# Tuning a nanobody against a helicase associated domain

The target is a helicase associated domain-containing protein from Streptomycetaceae, and the sequence used here may be just one domain of it.

Target sequence: MAFRSAVSAPAAAGPEVSHAEKEQRNLATAAQFRAREGHLNVPRKHKETLALPDGTTVEVGLGLFITNSRSHCGDIPAARAARLTELGMRWA

The binder is a nanobody (VHH) of 118 residues, numbered sequentially along the chain and not by an antibody scheme.

Starting design: EVQLQASGGGLVQPGGSLRLSCAASGIISRIALFSWYRQAPGKQREVVATIIRPGFKNYQDSVEGRFTISRDMAKNTVYLQMNSLKPEDTAVYFCNAFGGEPGARNYWGQGTQVTVSS

Predicted complex (target, then binder):
């Protein structure tokens, strides 16, 4: 994964993130939230800041990710179901 | 305090079927999720299927439509029905149970080899 150092005008669209990378970012922010907060009761509107390997940061819509995963239970990747359950996800 | 015993592996031809079984014993009322994982030589262990409850099953994309996870509550046994097997399904298969609070942890069964070859 390579990020370009533009003229620091990132208001323009950055490189498109693959579905697989987006999934990994979502799960990483869930783990980060759990490690900090001790639970995975994420407010629906919560955004979580994630530091990338190149030292830049991104904001991830973690609250939406959790909400969507719960509402689509039975229709999410098995790896997501397993990882979120390990992090204390309540599927209700 | 949870023990898992997996069985049912074997050698089959492409297109064949196998049913893996994972008998669970111990304090299983605290189990939040049962899973089947697999690990092919030189590859990372990956989750193939999960079951939280009868209406809540999830699959890896590569096996969806071919594999079915299920649970027999009376026998405390989790199954993986594997149909339309392909050579790329060759791996050691492991069952896993994740216990919730308190003391959340993963419990692993012994692996069972599945080989799909002509």
């Amino acid at each position: 994964m390579a990020f370009r150092s533009a003229v620091s005008a990132p208001a323009a669209a950055g490189p498109e993130v693959s579905h697989a990378e987006k999934e990994q970012r979502n799960l990483a922010t869930a783990a980060q939230f759990r490690a900090r907060e001790g639970h995975l009761n994420v407010p629906r509107k919560h955004k979580e800041t994630l530091a990338l390997p190149d030292g830049t940061t991104v904001e991830v819509g973690l609250g939406l990710f959790i909400t969507n995963s719960r509402s689509h239970c039975g229709d999410i990747p098995a790896a997501r179901a397993a990882r979120l359950t390990e992090l204390g996800m309540r599927w209700a | 305090e949870v023990q898992l015993q997996a069985s049912g592996g074997g050698l089959v031809q492409p297109g064949g079927s196998l049913r893996l079984s994972c008998a669970a014993s111990g304090i299983i009322s605290r189990i939040a999720l049962f899973s089947w994982y697999r690990q092919a030589p030189g590859k990372q262990r990956e989750v193939v299927a999960t079951i939280i409850r009868p209406g809540f099953k999830n699959y890896q994309d590569s096996v969806e439509g071919r594999f079915t996870i299920s649970r027999d509550m009376a026998k405390n046994t989790v199954y993986l029905q594997m149909n339309s097997l392909k050579p790329e399904d060759t791996a050691v298969y492991f069952c896993n149970a994740f216990g919730g609070e308190p003391g959340a942890r993963n419990y692993w069964g012994q692996g069972t080899q599945v080989t799909v070859s002509s």

The site on the target runs from the loop at C73 to P77 into a helical stretch bearing A78, A79, A81, T85 and E86. The target's R34, on another helix, and W91, near the end of the chain, complete it. At the start, the binder's CDR2 lies against the loop, the early part of the helix and W91, while CDR1 reaches T85 and CDR3 meets T85, E86 and R34.

Every structure, gain and loss described here is computed, not measured. Each mutant is built on the current lead, the best design up to that point, and its substitutions are kept only if it takes the lead.

## 1. N58->Y

Does N58->Y bind the target more tightly or more loosely than the starting design?

Result: Far more loosely, by prediction. The binder's N58, in CDR2, hydrogen-bonds to the backbone of target G74, D75 and I76 and nestles against A78 and A81. With tyrosine, no reliable complex emerges. A small amide can both donate and accept bonds along an exposed backbone, which a bulky ring probably cannot imitate.

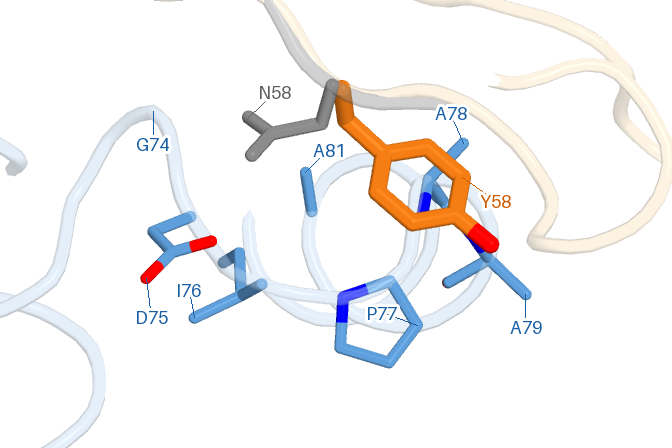
N58->Y laid onto the earlier pose beside target G74 to A79 and A81, with the old side chain gray, the new one orange and target residues blue. Throughout, dashed lines are the polar contacts of just the one model drawn; the text follows the consensus of the predictions, so the two can differ.

## 2. Y59->V + N106->M

Could Y59->V + N106->M cost the binder some of its grip?

Result: Yes, the predicted grip loosens sharply. In the lead, Y59 of CDR2 makes a backbone-to-backbone hydrogen bond with target A78, and N106 of CDR3 hydrogen-bonds to target E86. The mutant's placement is uncertain. Methionine cannot donate that bond and valine may disturb the local backbone, but their effects cannot be separated.

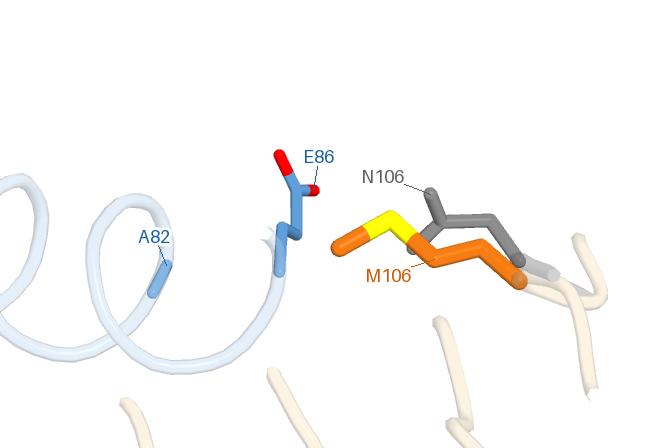
N106->M laid onto the earlier pose, near target A82 and E86.

## 3. Y59->H

Is Y59->H predicted to be the better binder?

Result: No, it is predicted to be worse. The backbone bond to target A78 disappears, and H59 only grazes target I76, P77 and A78. The binder's N106 also loses its bond to target E86. Histidine has the same backbone atoms as tyrosine, so the tyrosine side chain may act indirectly, holding that backbone in position.

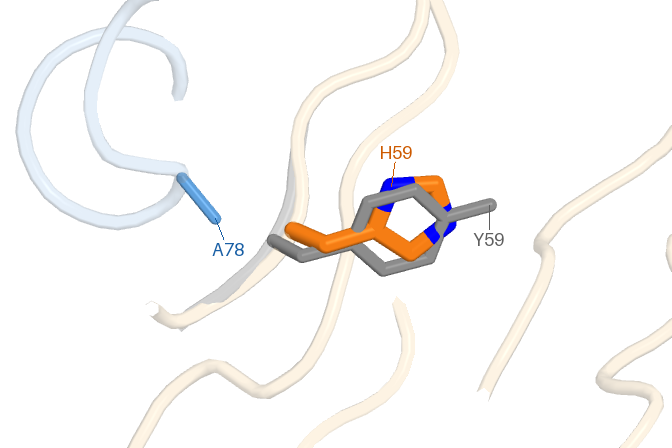
Y59->H beside target A78.

## 4. N58->S + F98->Y

Does N58->S + F98->Y tighten or loosen binding?

Result: Modelled binding is much looser, with no trustworthy arrangement of the two proteins. Serine is polar but may be too short to bridge the target's loop backbone as N58 does. In CDR3, tyrosine adds a hydroxyl to a ring that rests against target T85 and E86. Either change could be responsible.

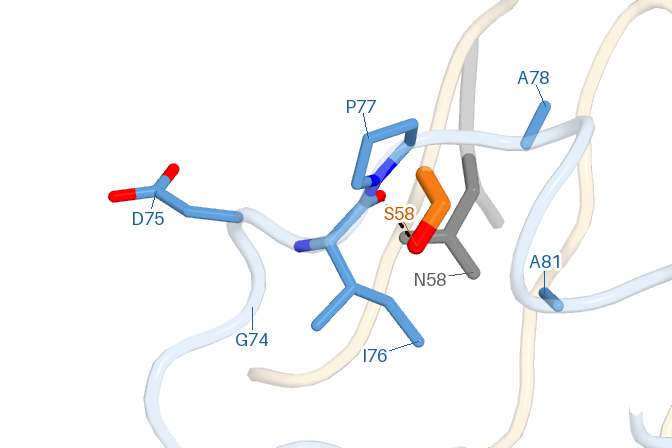
N58->S with target G74 to A78 and A81.

## 5. T50->I + F56->N

Might T50->I + F56->N weaken the hold on the target?

Result: Yes, the computed hold weakens greatly, and the mutant finds no dependable position. Both residues are in CDR2, where T50 touches target A78 and F56 lies against target C73 and W91. Isoleucine adds bulk at the helix, while asparagine puts a polar group on a nonpolar patch. Both are plausible costs.

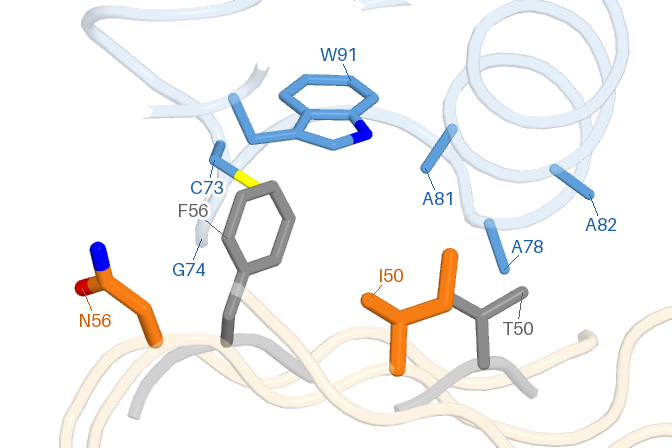
T50->I + F56->N with target C73, A78, A82 and W91.

## 6. Y59->R

Is Y59->R expected to improve on the current lead?

Result: No, it is expected to be far worse. The model cannot settle on a complex, so the bond from the binder's position 59 to target A78 can no longer be traced. A flexible, charged chain does even less well than histidine, consistent with tyrosine's ring supporting this part of CDR2.

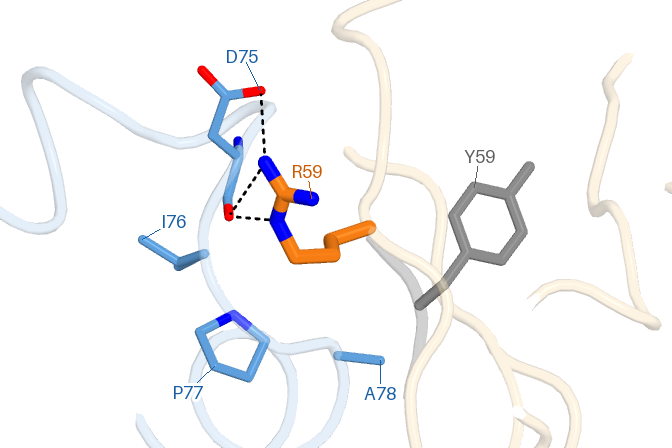
Y59->R near target D75 to A78.

## 7. R53->K + F98->H

Which holds the target more tightly, R53->K + F98->H or the current lead?

Result: The mutant does, by prediction, and it becomes the current lead. In CDR2, R53 only brushed target W91, and K53 makes no lasting contact. H98 stays against target E86 but gives up the contact F98 had with target T85. Elsewhere, the binder's L33 gains target A82 and its P102 gains target R34 and L87, while N106 loses its bond to target E86.

Histidine's smaller, polar ring may suit a neighbouring glutamate and let CDR3 settle closer. Since the substitutions arrive together, neither can claim the gain alone.

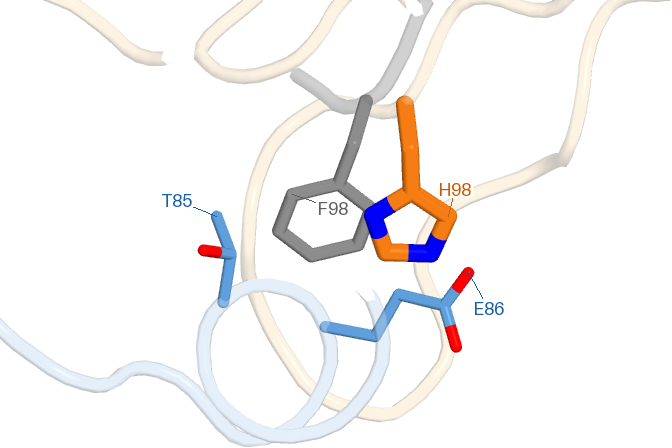
F98->H beside target T85 and E86.

## 8. H98->N

Could H98->N cost the new lead some grip?

Result: Yes, a great deal of its predicted grip. H98 sits against target E86, whereas the asparagine mutant has no convincing docked position. Asparagine can form hydrogen bonds too, so polarity alone seems insufficient. The flat ring shared by histidine and phenylalanine may matter.

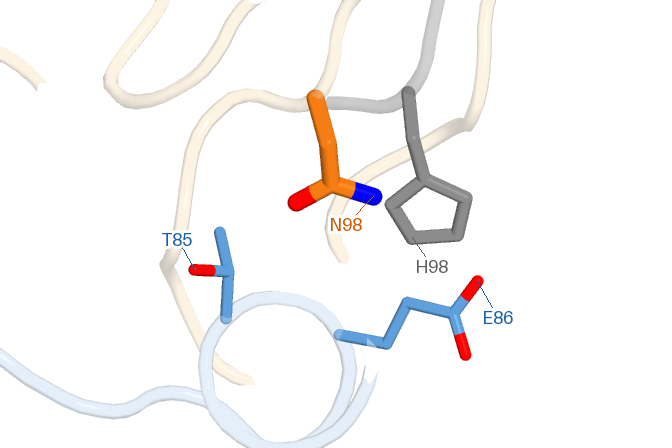
H98->N beside target T85 and E86.

## 9. F56->L + Y59->I

Is F56->L + Y59->I the better predicted binder?

Result: No, it is predicted to be much worse, and its placement is unreliable. Leucine keeps nonpolar character where F56 meets target C73 and W91. Isoleucine removes the ring from the residue whose backbone bonds to target A78. The earlier losses at position 59 make isoleucine a suspect, but this pair does not isolate it.

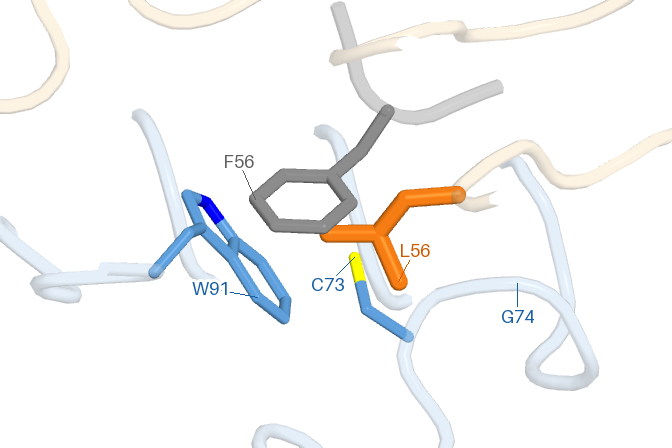
F56->L with target C73, G74 and W91.

## 10. T50->L + G100->R

Does T50->L + G100->R bind more tightly or more loosely?

Result: Much more loosely in the model, which yields no credible complex. In the current lead, T50 fits against target A78 and A82, and G100 of CDR3 skims target T85, E86 and G88. Both substitutions enlarge small residues, so crowding is possible at either place. Arginine's potential attraction to target E86 does not rescue the pair.

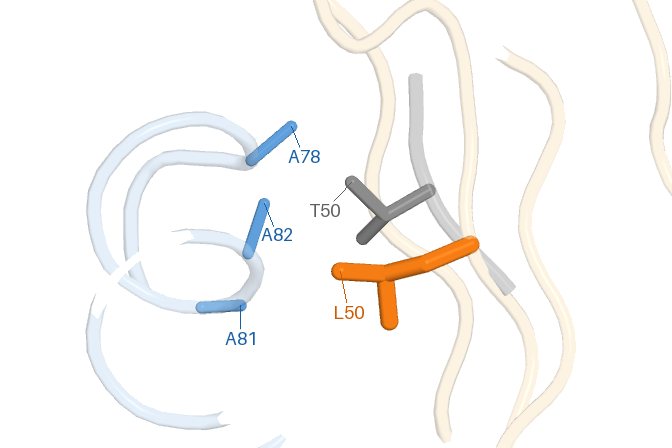
T50->L beside target A78, A81 and A82.

## 11. P102->S

Would P102->S loosen the binder's hold?

Result: Yes, the expected hold loosens drastically. P102 in CDR3 presses against target R34 and L87, and with serine the binding arrangement becomes uncertain. Proline offers a nonpolar ring and a stiff backbone. Serine gives up both, perhaps also unsettling the binder's neighbouring E101, which pairs with target R34.

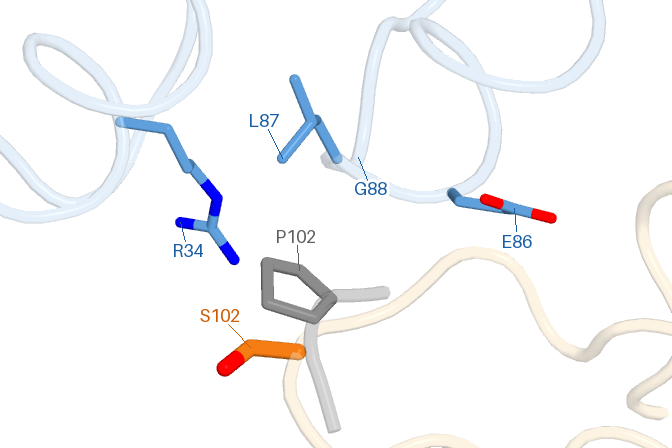
P102->S laid onto the earlier pose, near target R34, E86, L87 and G88.

## 12. F56->L

Is F56->L on its own predicted to be the better binder?

Result: Yes, it is predicted to be better, and it becomes the current lead. L56 touches target C73 and W91, just as F56 did. Nearby, the binder's N58 gains a hydrogen bond to the backbone of target C73, loses its bond and contact with G74, and no longer leans on I76, though it still bonds to that backbone.

The smaller nonpolar side chain may let CDR2 sit more comfortably along the loop. This result also points to Y59->I as the likely liability in mutant 9.

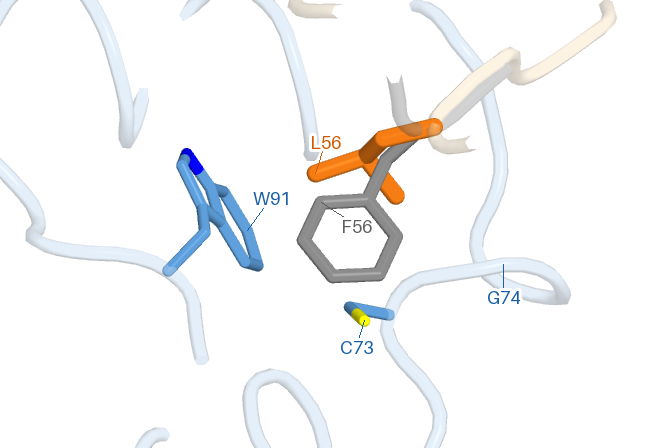
F56->L with target C73, G74 and W91.

## 13. I52->Y + N58->L

Is binding tighter or looser with I52->Y + N58->L?

Result: Far looser, as computed, with no well-defined complex. I52 in CDR2 rests on target W91, where tyrosine could be too large. Leucine is close to asparagine in size but cannot make N58's side-chain bonds to the backbone of target C73 and I76. That fits the other losses at position 58, although tyrosine may contribute.

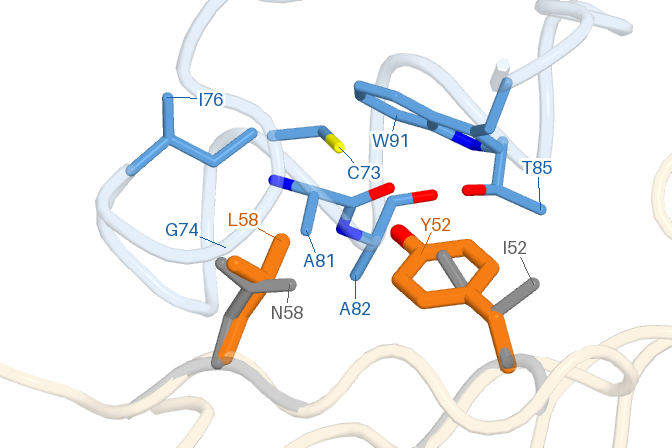
I52->Y + N58->L laid onto the earlier pose, near target C73, G74, I76, A81 and W91.

## 14. K53->A + K57->H

Could K53->A + K57->H erode the grip?

Result: Yes, the modelled grip falls away steeply, and the binder cannot be placed with confidence. In the current lead, K53 now hydrogen-bonds to the backbone of target A92, while K57, also in CDR2, makes only glancing contact with target G74. Alanine lacks lysine's reach and amino group, and the pair removes positive charge. Each substitution's share is unknown.

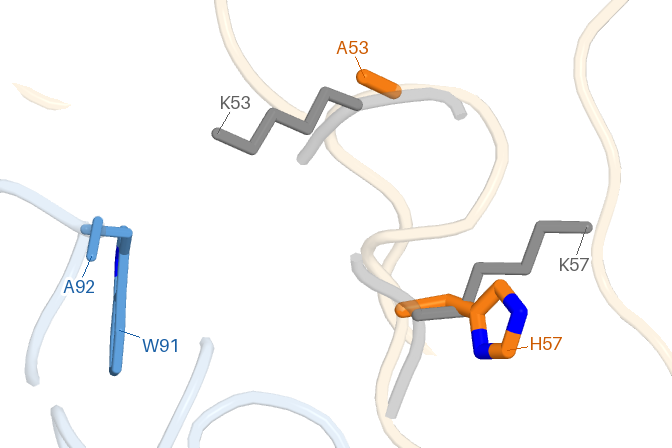
K53->A + K57->H laid onto the earlier pose, with target W91 and A92.

## 15. T50->E

Does T50->E make a better predicted binder?

Result: No, the prediction is far worse, with no reliable bound position. T50 faces the methyl groups of target A78 and A82, which offer a carboxylate no partner. Glutamate is also longer. Together with the isoleucine and leucine mutants, each of which carries a second change, this suggests little spare room.

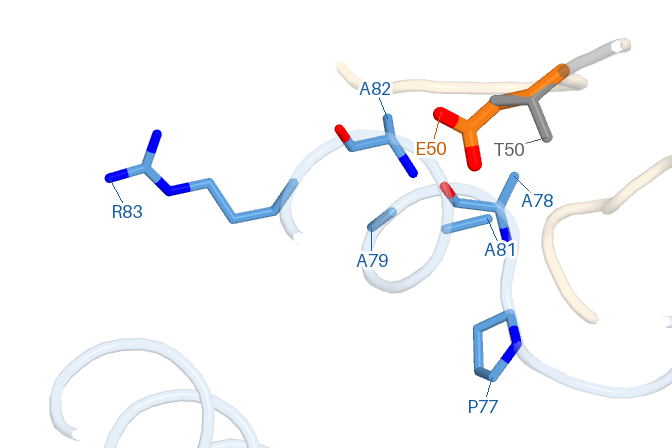
T50->E laid onto the earlier pose, near target A78, A79, A81, A82 and R83.

## 16. L33->Y

Does L33->Y strengthen or weaken binding?

Result: It weakens predicted binding severely. L33 in CDR1 lies against target A82 and T85, and the tyrosine mutant has no dependable fit. A long, rigid ring probably cannot tuck against this helix face as leucine does.

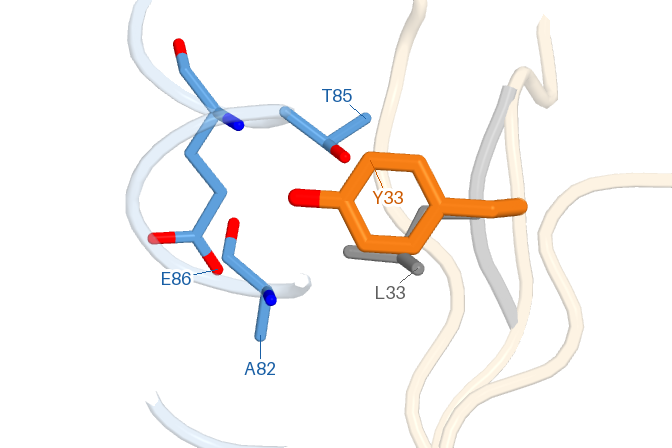
L33->Y laid onto the earlier pose, near target A82, T85 and E86.

## 17. H98->I

Might H98->I cost the binder its hold?

Result: Yes, much of its computed hold, although the complex remains readable. I98 keeps contact with target E86 and adds T85. The binder's L33 gains target A81 and its N58 regains target I76. However, its L33 and T50 both lose target A82, and its L56 loses target W91. A branched side chain in place of a flat ring seems to shift the whole binder, so a local gain in contact can mislead.

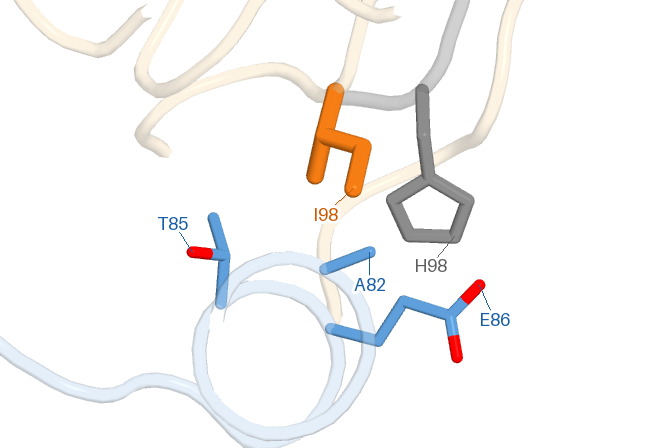
H98->I with target A82, T85 and E86.

## 18. L33->F + T50->I

Is L33->F + T50->I predicted to beat the current lead?

Result: No, it is predicted to be far worse, and no convincing complex forms. The binder's L33 and T50 both touch target A82, with L33 extending to target T85 and T50 to target A78. Enlarging both may push the helix away, though neither substitution is isolated here.

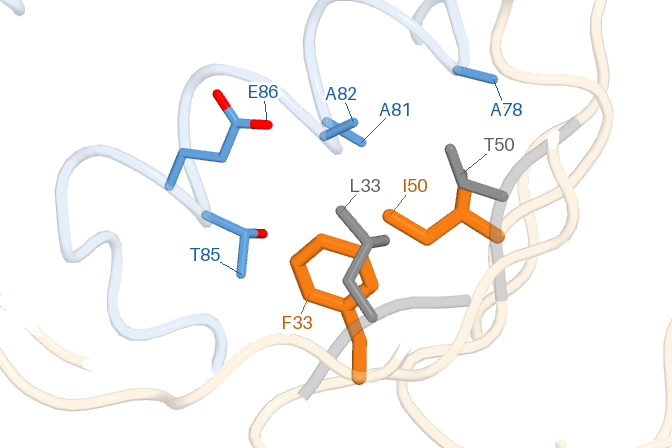
L33->F + T50->I beside target A78, A81, A82, T85 and E86.

## The best design overall

Mutant 12 is the best design, carrying R53->K + F56->L + F98->H. It is predicted to bind far better than the starting design, and its interface is modelled with confidence.

Final design: EVQLQASGGGLVQPGGSLRLSCAASGIISRIALFSWYRQAPGKQREVVATIIKPGLKNYQDSVEGRFTISRDMAKNTVYLQMNSLKPEDTAVYFCNAHGGEPGARNYWGQGTQVTVSS

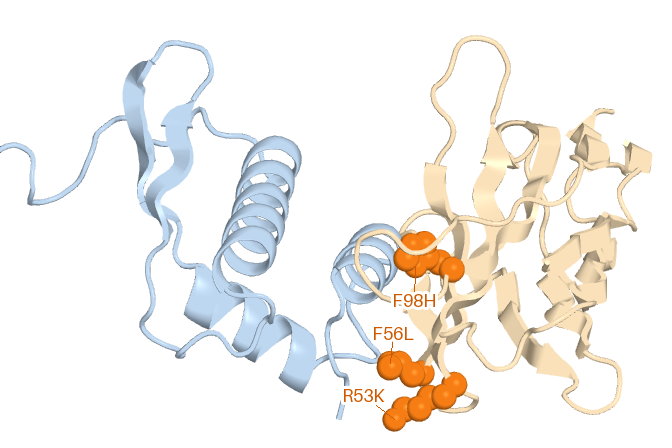
The whole final complex, with the target pale blue, the binder pale orange and the side chains that differ from the start as orange spheres.

## What this target wants

Along the target's alanine-rich helix, the predictions favor modest, uncharged side chains: binder L33 against A82 and T85, T50 against A78 and A82, and framework V47 against A78 and A79. They disfavor extra bulk at 33 and 50, and a negative charge at 50.

At the target's loop, they favor the amide of binder N58, which bonds to the backbone of C73 and I76. They also favor keeping binder Y59, whose own backbone bonds to target A78. Every mutant altering either position is predicted to be worse.

Around target W91, the favored design places nonpolar I52 and L56, with leucine preferred to phenylalanine at 56. Its K53 reaches the backbone of target A92, though that lysine is never tested alone.

In CDR3, the predictions favor histidine at 98 beside target E86, and disfavor asparagine or isoleucine there. They favor P102 over serine against target R34 and L87, next to the salt bridge from binder E101 to target R34. Overall, they favor a close fit that preserves the hydrogen bonds to the target's backbone over larger side chains added in search of more contact.